# Designing a nanobody against a Streptomyces carrier domain

The nanobody covers a mostly helical surface of a carrier domain-containing protein from Streptomyces, where exposed hydrophobic side chains lie beside an aspartate and other charged residues.

Target sequence: MTDHHTAPPEPTAPGRVRAVVTEEWSGALGLPRSPQLRGDEDFFEIGGNSMQAIVMLDRIGARLAVEPSVEALYLDGTLDALVEHCEDVVREEHRAGHVTGGRDTGPR

Starting nanobody: QLQLVESGGGLVQAGGSMRLSCAASGSIGGRLMGWHRQAPGKQRELVAAILGGVGAADDSVKGRFTISRDNTKNTVYLQMNSLKVEDTAVYYCARWDGLGGDYHYWGQGTQVTVSS

Here is the predicted structure of the unmutated complex.
């Protein structure tokens, strides 16, 4: 069976960033399908480790076509802070000119 | 095609140190890179990963193993200290393609054997 991932839905759609981040956060932590995620919980305090964090950020970045800062997560590891950071990075990417959707665009 | 070639493995006494190298045939940039290992009869497991300049190690080797990269040489390193017999394995370098989830590139592996 050939698995082509579909192009991500519009990367700038309202709520898309939170949905992507929340999904990858839950996957990294091995959380069940529970709607009980609190935005004020810290990734590391609820059981996340540094390796899970950097793999998670790579996956988020690929899906949103941006490069979130690992250092930002270490400064404030809450889900809400990560979402806000990713929203900021996505917004800046659109202001600076569109890079093609997809993975592994070079840094600028 | 990007190729990854591991080196630096061999025989070492328990308590000793060893540095593995992973030379890439092309630019690796700040891409997610990692070291996995596979001991006899066990599944391959991720032991360390690096994204940009920030590395992390699995809890089982934290404090003993350090991953780093030198982009001017297109090389990723794994510094292994305080080695234990349980660290005996074939060590593989890999690069992720974050979207789609599959690794795109693996090296051939380098054997590390820790004797008591």
């Amino acid at each position: 069976m050939t698995d082509h991932h579909t192009a991500p839905p519009e990367p700038t759609a309202p709520g898309r960033v939170r949905a992507v981040v929340t999904e990858e956060w839950s996957g990294a932590l091995g959380l069940p399908r529970s709607p009980q995620l609190r935005g004020d919980e810290d990734f590391f305090e609820i059981g996340g480790n540094s390796m899970q964090a950097i793999v998670m950020l790579d996956r988020i970045g690929a899906r949103l076509a941006v490069e979130p800062s690992v250092e930002a997560l270490y400064l404030d590891g809450t889900l809400d802070a990560l979402v806000e950071h990713c929203e900021d990075v996505v917004r800046e990417e659109h202001r600076a000119g569109h890079v093609t959707g997809g993975r592994d665009t070079g840094p600028r | 095609q990007l190729q990854l070639v591991e080196s630096g493995g061999g025989l070492v006494q328990a308590g000793g140190s060893m540095r593995l190298s992973c030379a890439a045939s092309g630019s690796i940039g700040g891409r997610l890179m990692g070291w996995h290992r596979q001991a006899p009869g066990k599944q391959r497991e991720l032991v360390a990963a690096i994204l940009g300049g920030v590395g992390a190690a699995d809890d089982s080797v934290k404090g003993r193993f350090t991953i780093s990269r030198d982009n001017t040489k297109n090389t990723v390193y794994l510094q292994m200290n305080s080695l234990k017999v349980e660290d005996t394995a074939v060590y593989y370098c890999a690069r992720w393609d974050g979207l789609g989830g599959d690794y795109h590139y693996w090296g051939q592996g380098t054997q590390v054997t820790v004797s008591s």

Residues are numbered sequentially along each chain, not by an antibody scheme. Every structure here, and every gain, loss or tie, is computed rather than measured.

At the start, the binder's CDR2 sets L51 against target I54, L57, D58 and V70. Binder A49 meets target I54, binder V54 meets target V70 and Y74, and binder A56 meets target S50 and M51. Binder D58 and framework L46 also rest on target M51. From CDR1, L32 contacts target V55 and D58, while L99 in CDR3 reaches target R63. This design is the first lead.

## L51E+A56N

L51E+A56N ranks far worse than the starting design. No reliable pose emerges. The edits put a charge where the binder's leucine meets target I54, L57 and V70, and an amide beside target M51. Burying either polar group could be costly.

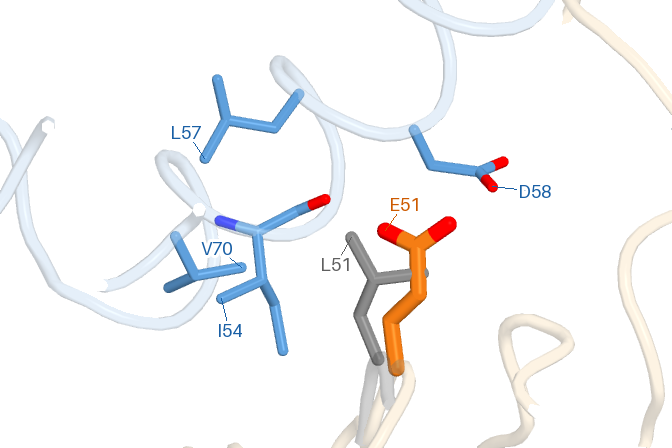
L51E laid onto the earlier pose, with the old side chain gray, the new one orange, and target I54, L57, D58 and V70 blue. Here and below, any dashes link polar atoms that lie close in one sampled model; the text counts only contacts that most of the models share.

## L32K+G98H

With L32K+G98H, the candidate ranks far worse. It cannot be placed with confidence. Lysine may be a poor substitute for leucine against target V55, despite the acidic target D58 nearby, and histidine adds bulk where glycine grazes target A62.

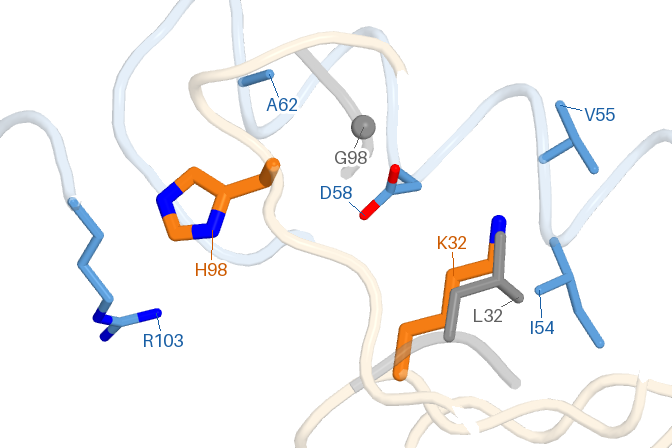
L32K+G98H with target I54, V55, D58 and A62.

## R31K+L51S

R31K+L51S ranks about level with the current lead, which stays. Neither residue at binder position 31 holds a steady contact. S51 trades leucine's packing for a hydrogen bond to target D58, which may offset the loss. Binder V54 also exchanges target Y74 for I54, and binder A49 stops packing on target I54.

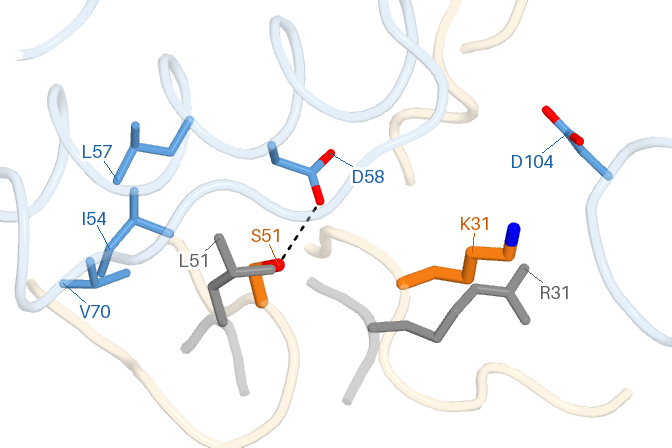
R31K+L51S with target I54, L57, D58 and V70.

## L32K+D97W

The L32K+D97W candidate ranks far worse. Its pose is unresolved. Binder D97 has no stable contact to lose, and both candidates carrying K32 fare alike, which suggests, without isolating it, that a charge suits this site by target V55 poorly.

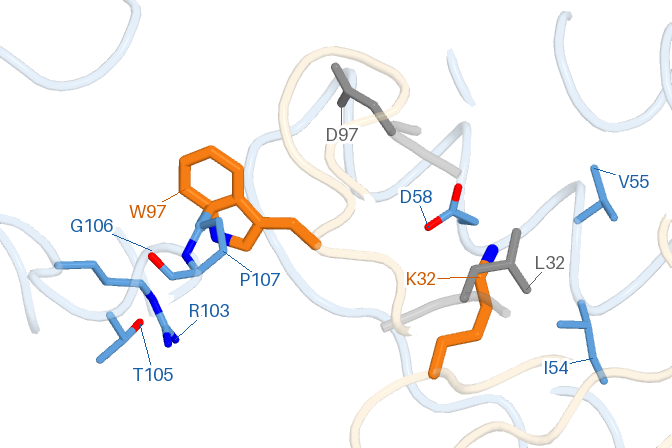
L32K+D97W with target residues including I54, V55 and D58.

## G30N+H104A

G30N+H104A ranks better and becomes the current lead. In CDR1, N30 brushes target E67, where glycine has no lasting contact. CDR3 position 104 stays unengaged, and binder A49 loosens from target I54. These small changes do not explain the gain.

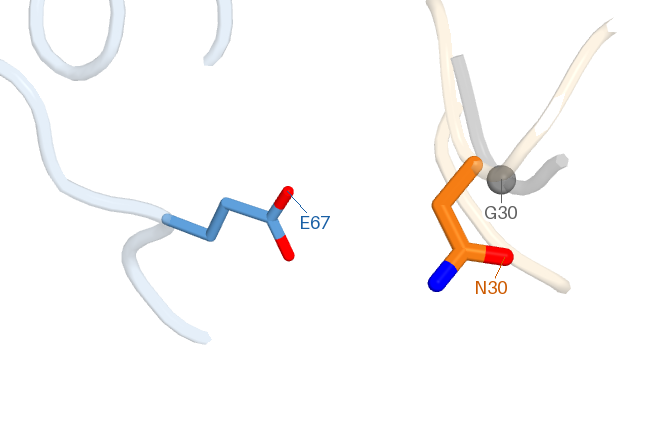
G30N with target E67.

## D58R+G100N

Against the new lead, D58R+G100N ranks far worse. No dependable complex is predicted. Arginine reverses the charge of binder D58 and lengthens it beside target M51, while asparagine may restrict CDR3 at a glycine with no steady contact.

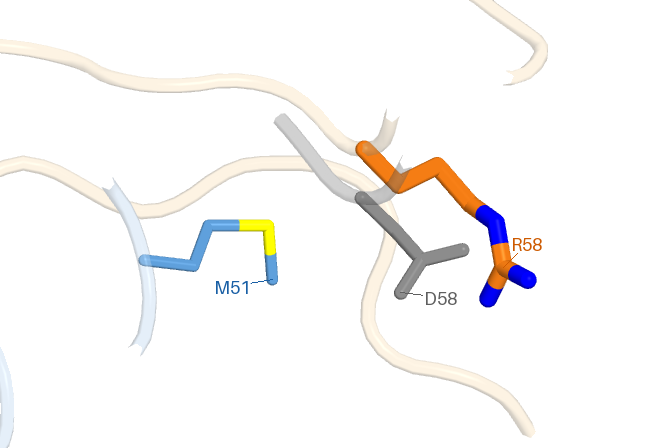
Binder D58R with target M51.

## V54Y+D102I

V54Y+D102I leaves the ranking about the same and is not kept. Binder Y54 retains valine's contact with target V70 but loses Y74, so the ring brings no evident advantage. CDR3 position 102 engages the target as neither aspartate nor isoleucine.

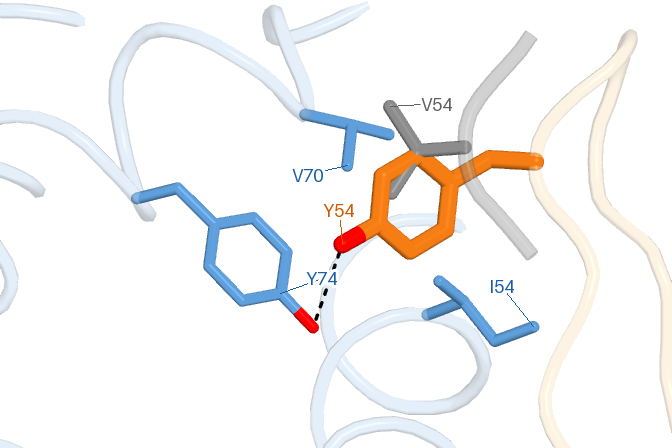
V54Y with target I54, V70 and Y74.

## L32Y+A56V

L32Y+A56V ranks worse. In the current lead, binder L32 lies against target I54, V55 and D58, and tyrosine gives up V55. Binder V56 adds target I54 to alanine's contacts, but binder V54 loses target Y74 and binder D58 loses target M51. The extra bulk may disturb a close fit.

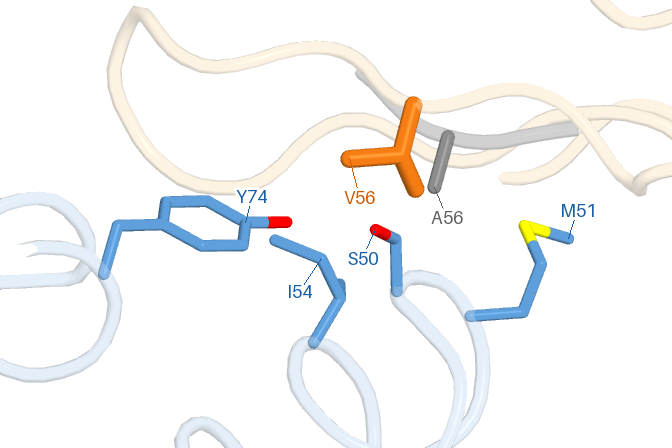
A56V with target S50, M51, I54 and Y74.

## A49D+G100W

The candidate with A49D+G100W ranks far worse. It has no trustworthy pose. Binder A49 lightly touches target M51 and I54, a nonpolar setting likely to disfavor aspartate. Tryptophan in place of a CDR3 glycine could also distort that loop.

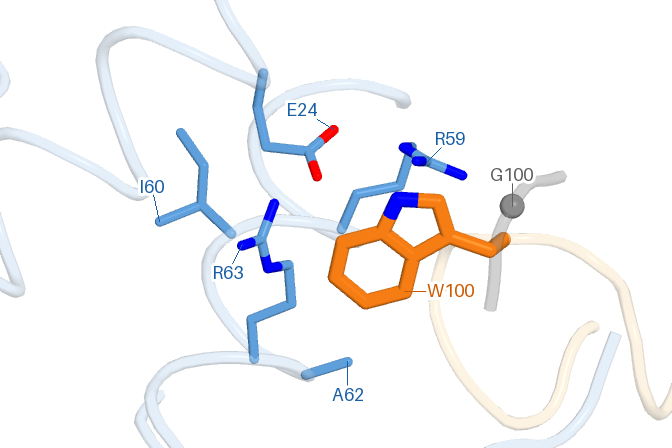
G100W laid onto the earlier pose, with target R59, I60, A62 and R63.

## V54L+D102P

V54L+D102P ranks far worse than the current lead. Its placement is uncertain. Leucine may fit target V70 and Y74 less well than valine, but since tyrosine and isoleucine are tolerated at these two binder positions, proline's constraint on the CDR3 backbone is a plausible cause.

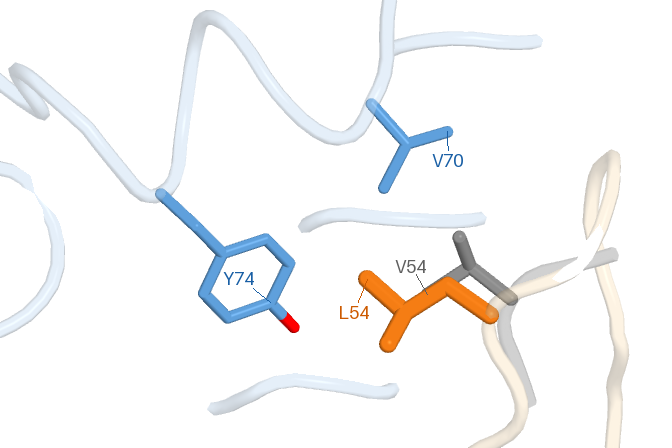
V54L with target V70 and Y74.

## D58P+D97S

With D58P+D97S, the design ranks far worse. Binder P58 only skims target M51, where aspartate packs, and position 97 remains without a steady partner. So small a contact change hardly explains the drop, and altered loop shape may matter more.

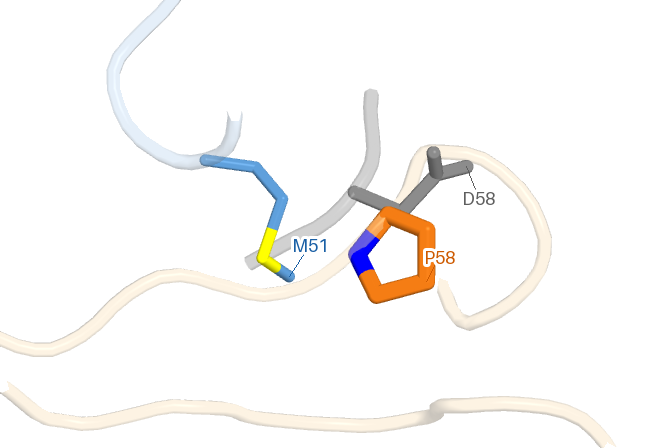
Binder D58P with target M51.

## D58W+D102L

D58W+D102L ranks far worse. A large ring replaces the aspartate beside target M51, and no convincing pose results. Because binder position 102 accepts the similar isoleucine, suspicion falls on position 58, where arginine and proline also accompany large drops.

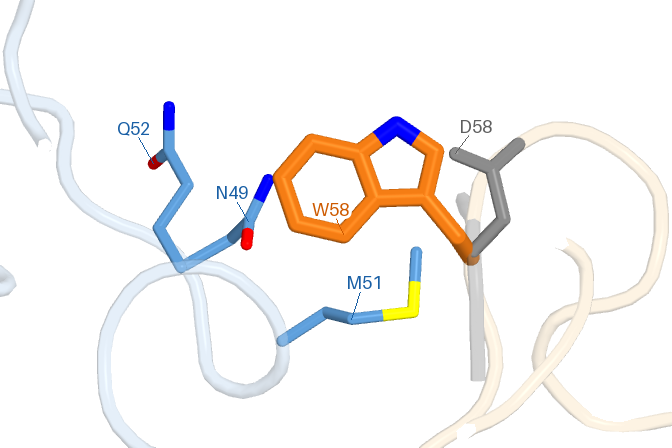
Binder D58W laid onto the earlier pose, with target N49, M51 and Q52.

## A57Y+W96A

A57Y+W96A ranks better and is carried forward. Before and after, binder position 57 only grazes target M51, and position 96 only grazes target D58. The pose shifts, however: binder R31 forms a salt bridge with target D58, binder A56 gains target I54, and binder D58 stops packing on target M51. Removing the bulky tryptophan may let the nanobody settle differently, though neither edit is tested alone.

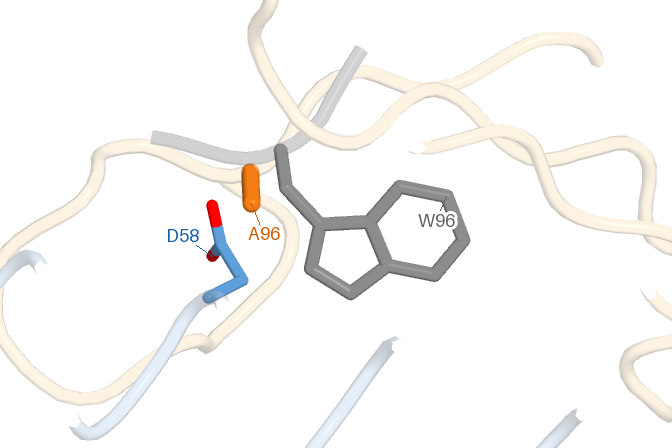
W96A with target D58.

## R31W+G100Y

The R31W+G100Y candidate ranks worse than this lead. Binder W31 has no steady contact to replace arginine's salt bridge with target D58. Binder position 100 keeps its backbone hydrogen bond to target R59, so the lost charge pair is the likelier cause.

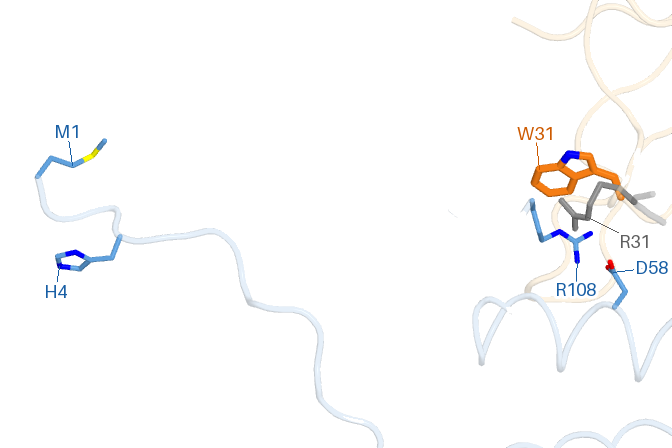
R31W with target residues including D58.

## N30G+A96W

N30G+A96W, which restores two starting residues, ranks worse. Binder G30 loses the light touch on target E67, and W96 skims target D58 as alanine does. The pose shifts and binder R31 loses its salt bridge. Y57 is still present, so it appears insufficient to hold that arrangement without N30, A96 or both.

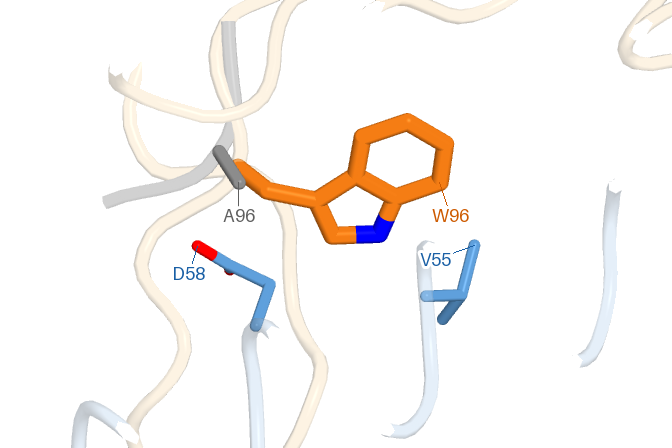
A96W with target V55 and D58.

## L32M+L51I

L32M+L51I ranks far worse. Binder M32 keeps leucine's partners and adds a backbone hydrogen bond to target D58, while I51 loses target L57 and the pose moves. Both edits preserve hydrophobicity, which points to shape. The lost L57 contact is an incomplete explanation, since S51 gives it up in an earlier tie.

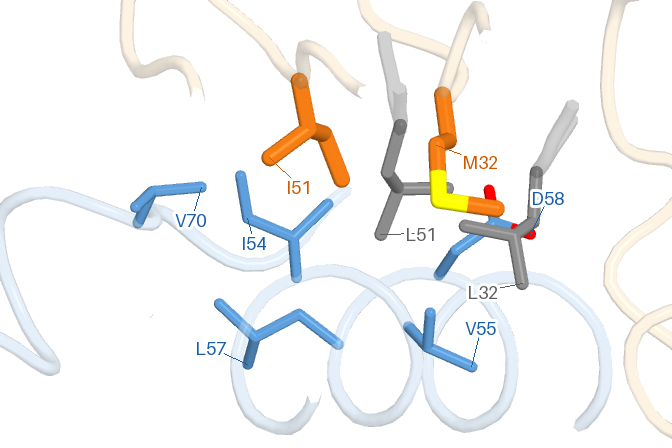
L32M+L51I with target I54, V55, L57, D58 and V70.

## G98S+Y103F

With G98S+Y103F, the candidate ranks better and takes over as the current lead. Binder S98 brushes target A62 just as glycine does, and position 103 has no steady contact either way. The pose shifts, and binder G101 gains a backbone hydrogen bond to target D58. The benefit may be indirect, through how CDR3 sits.

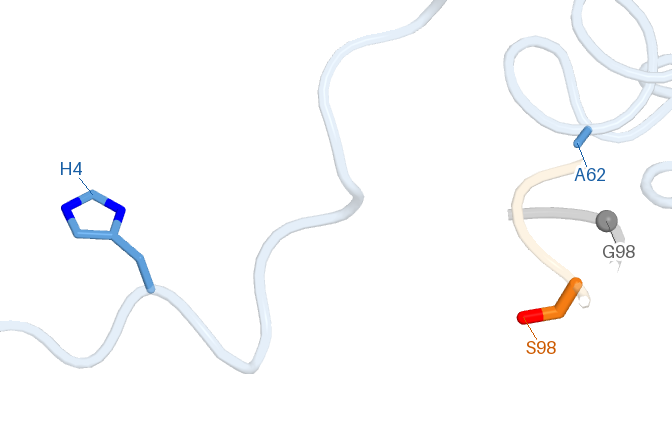
G98S with target H4 and A62.

## L51W+A56S

L51W+A56S ranks far worse. Binder W51 exchanges target V70 for P68 and hydrogen bonds to target D58. S56 keeps alanine's packing and adds hydrogen bonds to target S50 and the M51 backbone. Binder N30 now packs against target E67, but binder V54 loses target Y74. The new bonds may not repay the burial of polar groups and the poorer fit around target V70 and Y74.

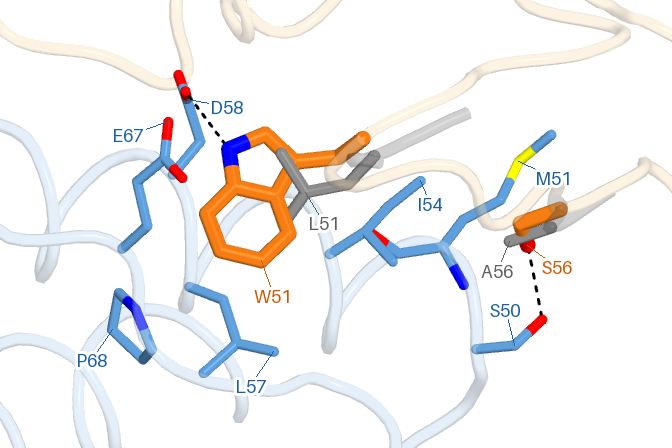
L51W+A56S with target S50, M51, I54, L57, D58, E67 and P68.

## L32N+G100V

The L32N+G100V candidate ranks far worse. No reliable pose is found. Asparagine puts a polar group where leucine covers target I54 and V55, and valine may crowd a spot where glycine lightly meets target D58, R59 and A62.

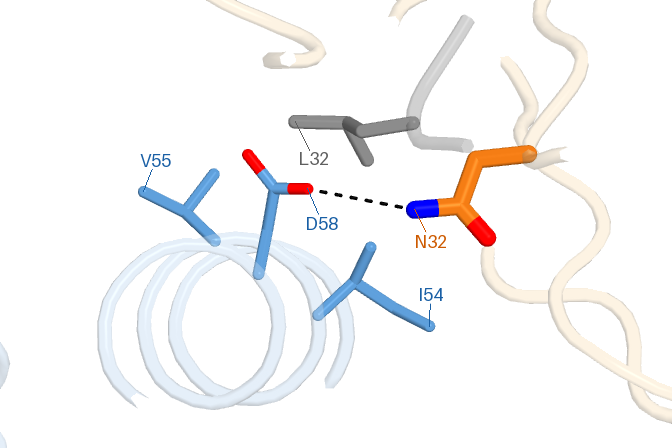
L32N with target I54, V55 and D58.

## G30N+A57Y+W96A+G98S+Y103F+H104A

The best design combines G30N+H104A, A57Y+W96A and G98S+Y103F. It ranks far better than the start, and its interface is predicted with confidence.

Final nanobody: QLQLVESGGGLVQAGGSMRLSCAASGSIGNRLMGWHRQAPGKQRELVAAILGGVGAYDDSVKGRFTISRDNTKNTVYLQMNSLKVEDTAVYYCARADSLGGDFAYWGQGTQVTVSS

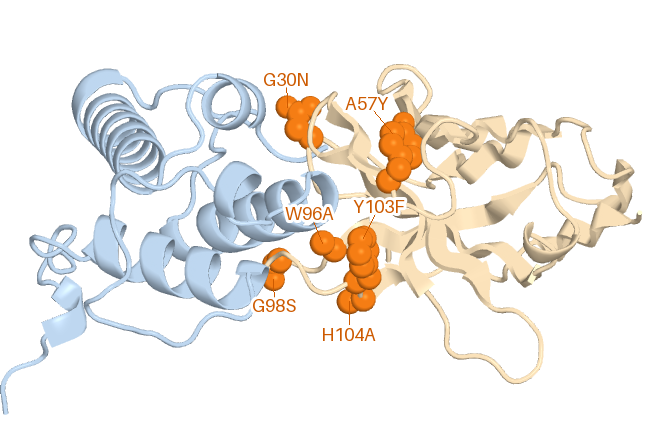
The final complex, with the target pale blue, the binder pale orange and the side chains that differ from the start as orange spheres.

## What this target wants from a binder

The predictions favor closely fitted nonpolar side chains over the target's helical patch. Binder L32 covers target I54, V55 and D58, and binder L51 covers target I54, L57, D58 and V70. Binder V54 meets target V70 and Y74, the small A56 fits against target S50, M51 and I54, and framework L46 rests on target M51. No candidate replacing any of these ranks better, although S51 and Y54 each appear in a tie and L46 is untested.

They also favor polar partners for target D58: a salt bridge from binder R31 and a backbone hydrogen bond from binder G101. Both arise after edits elsewhere. Every retained edit sits at a position with little or no direct contact, which makes the interface's margins the more promising place to explore.

The predictions argue against charge at binder positions 32, 49 and 51, added bulk at 32, 51 and 56, and replacing binder D58 or G100, although paired edits leave the individual blame uncertain. Even conservative swaps of the two central leucines rank far worse together, and extra hydrogen bonds are no assurance of stronger predicted binding when the hydrophobic fit changes with them.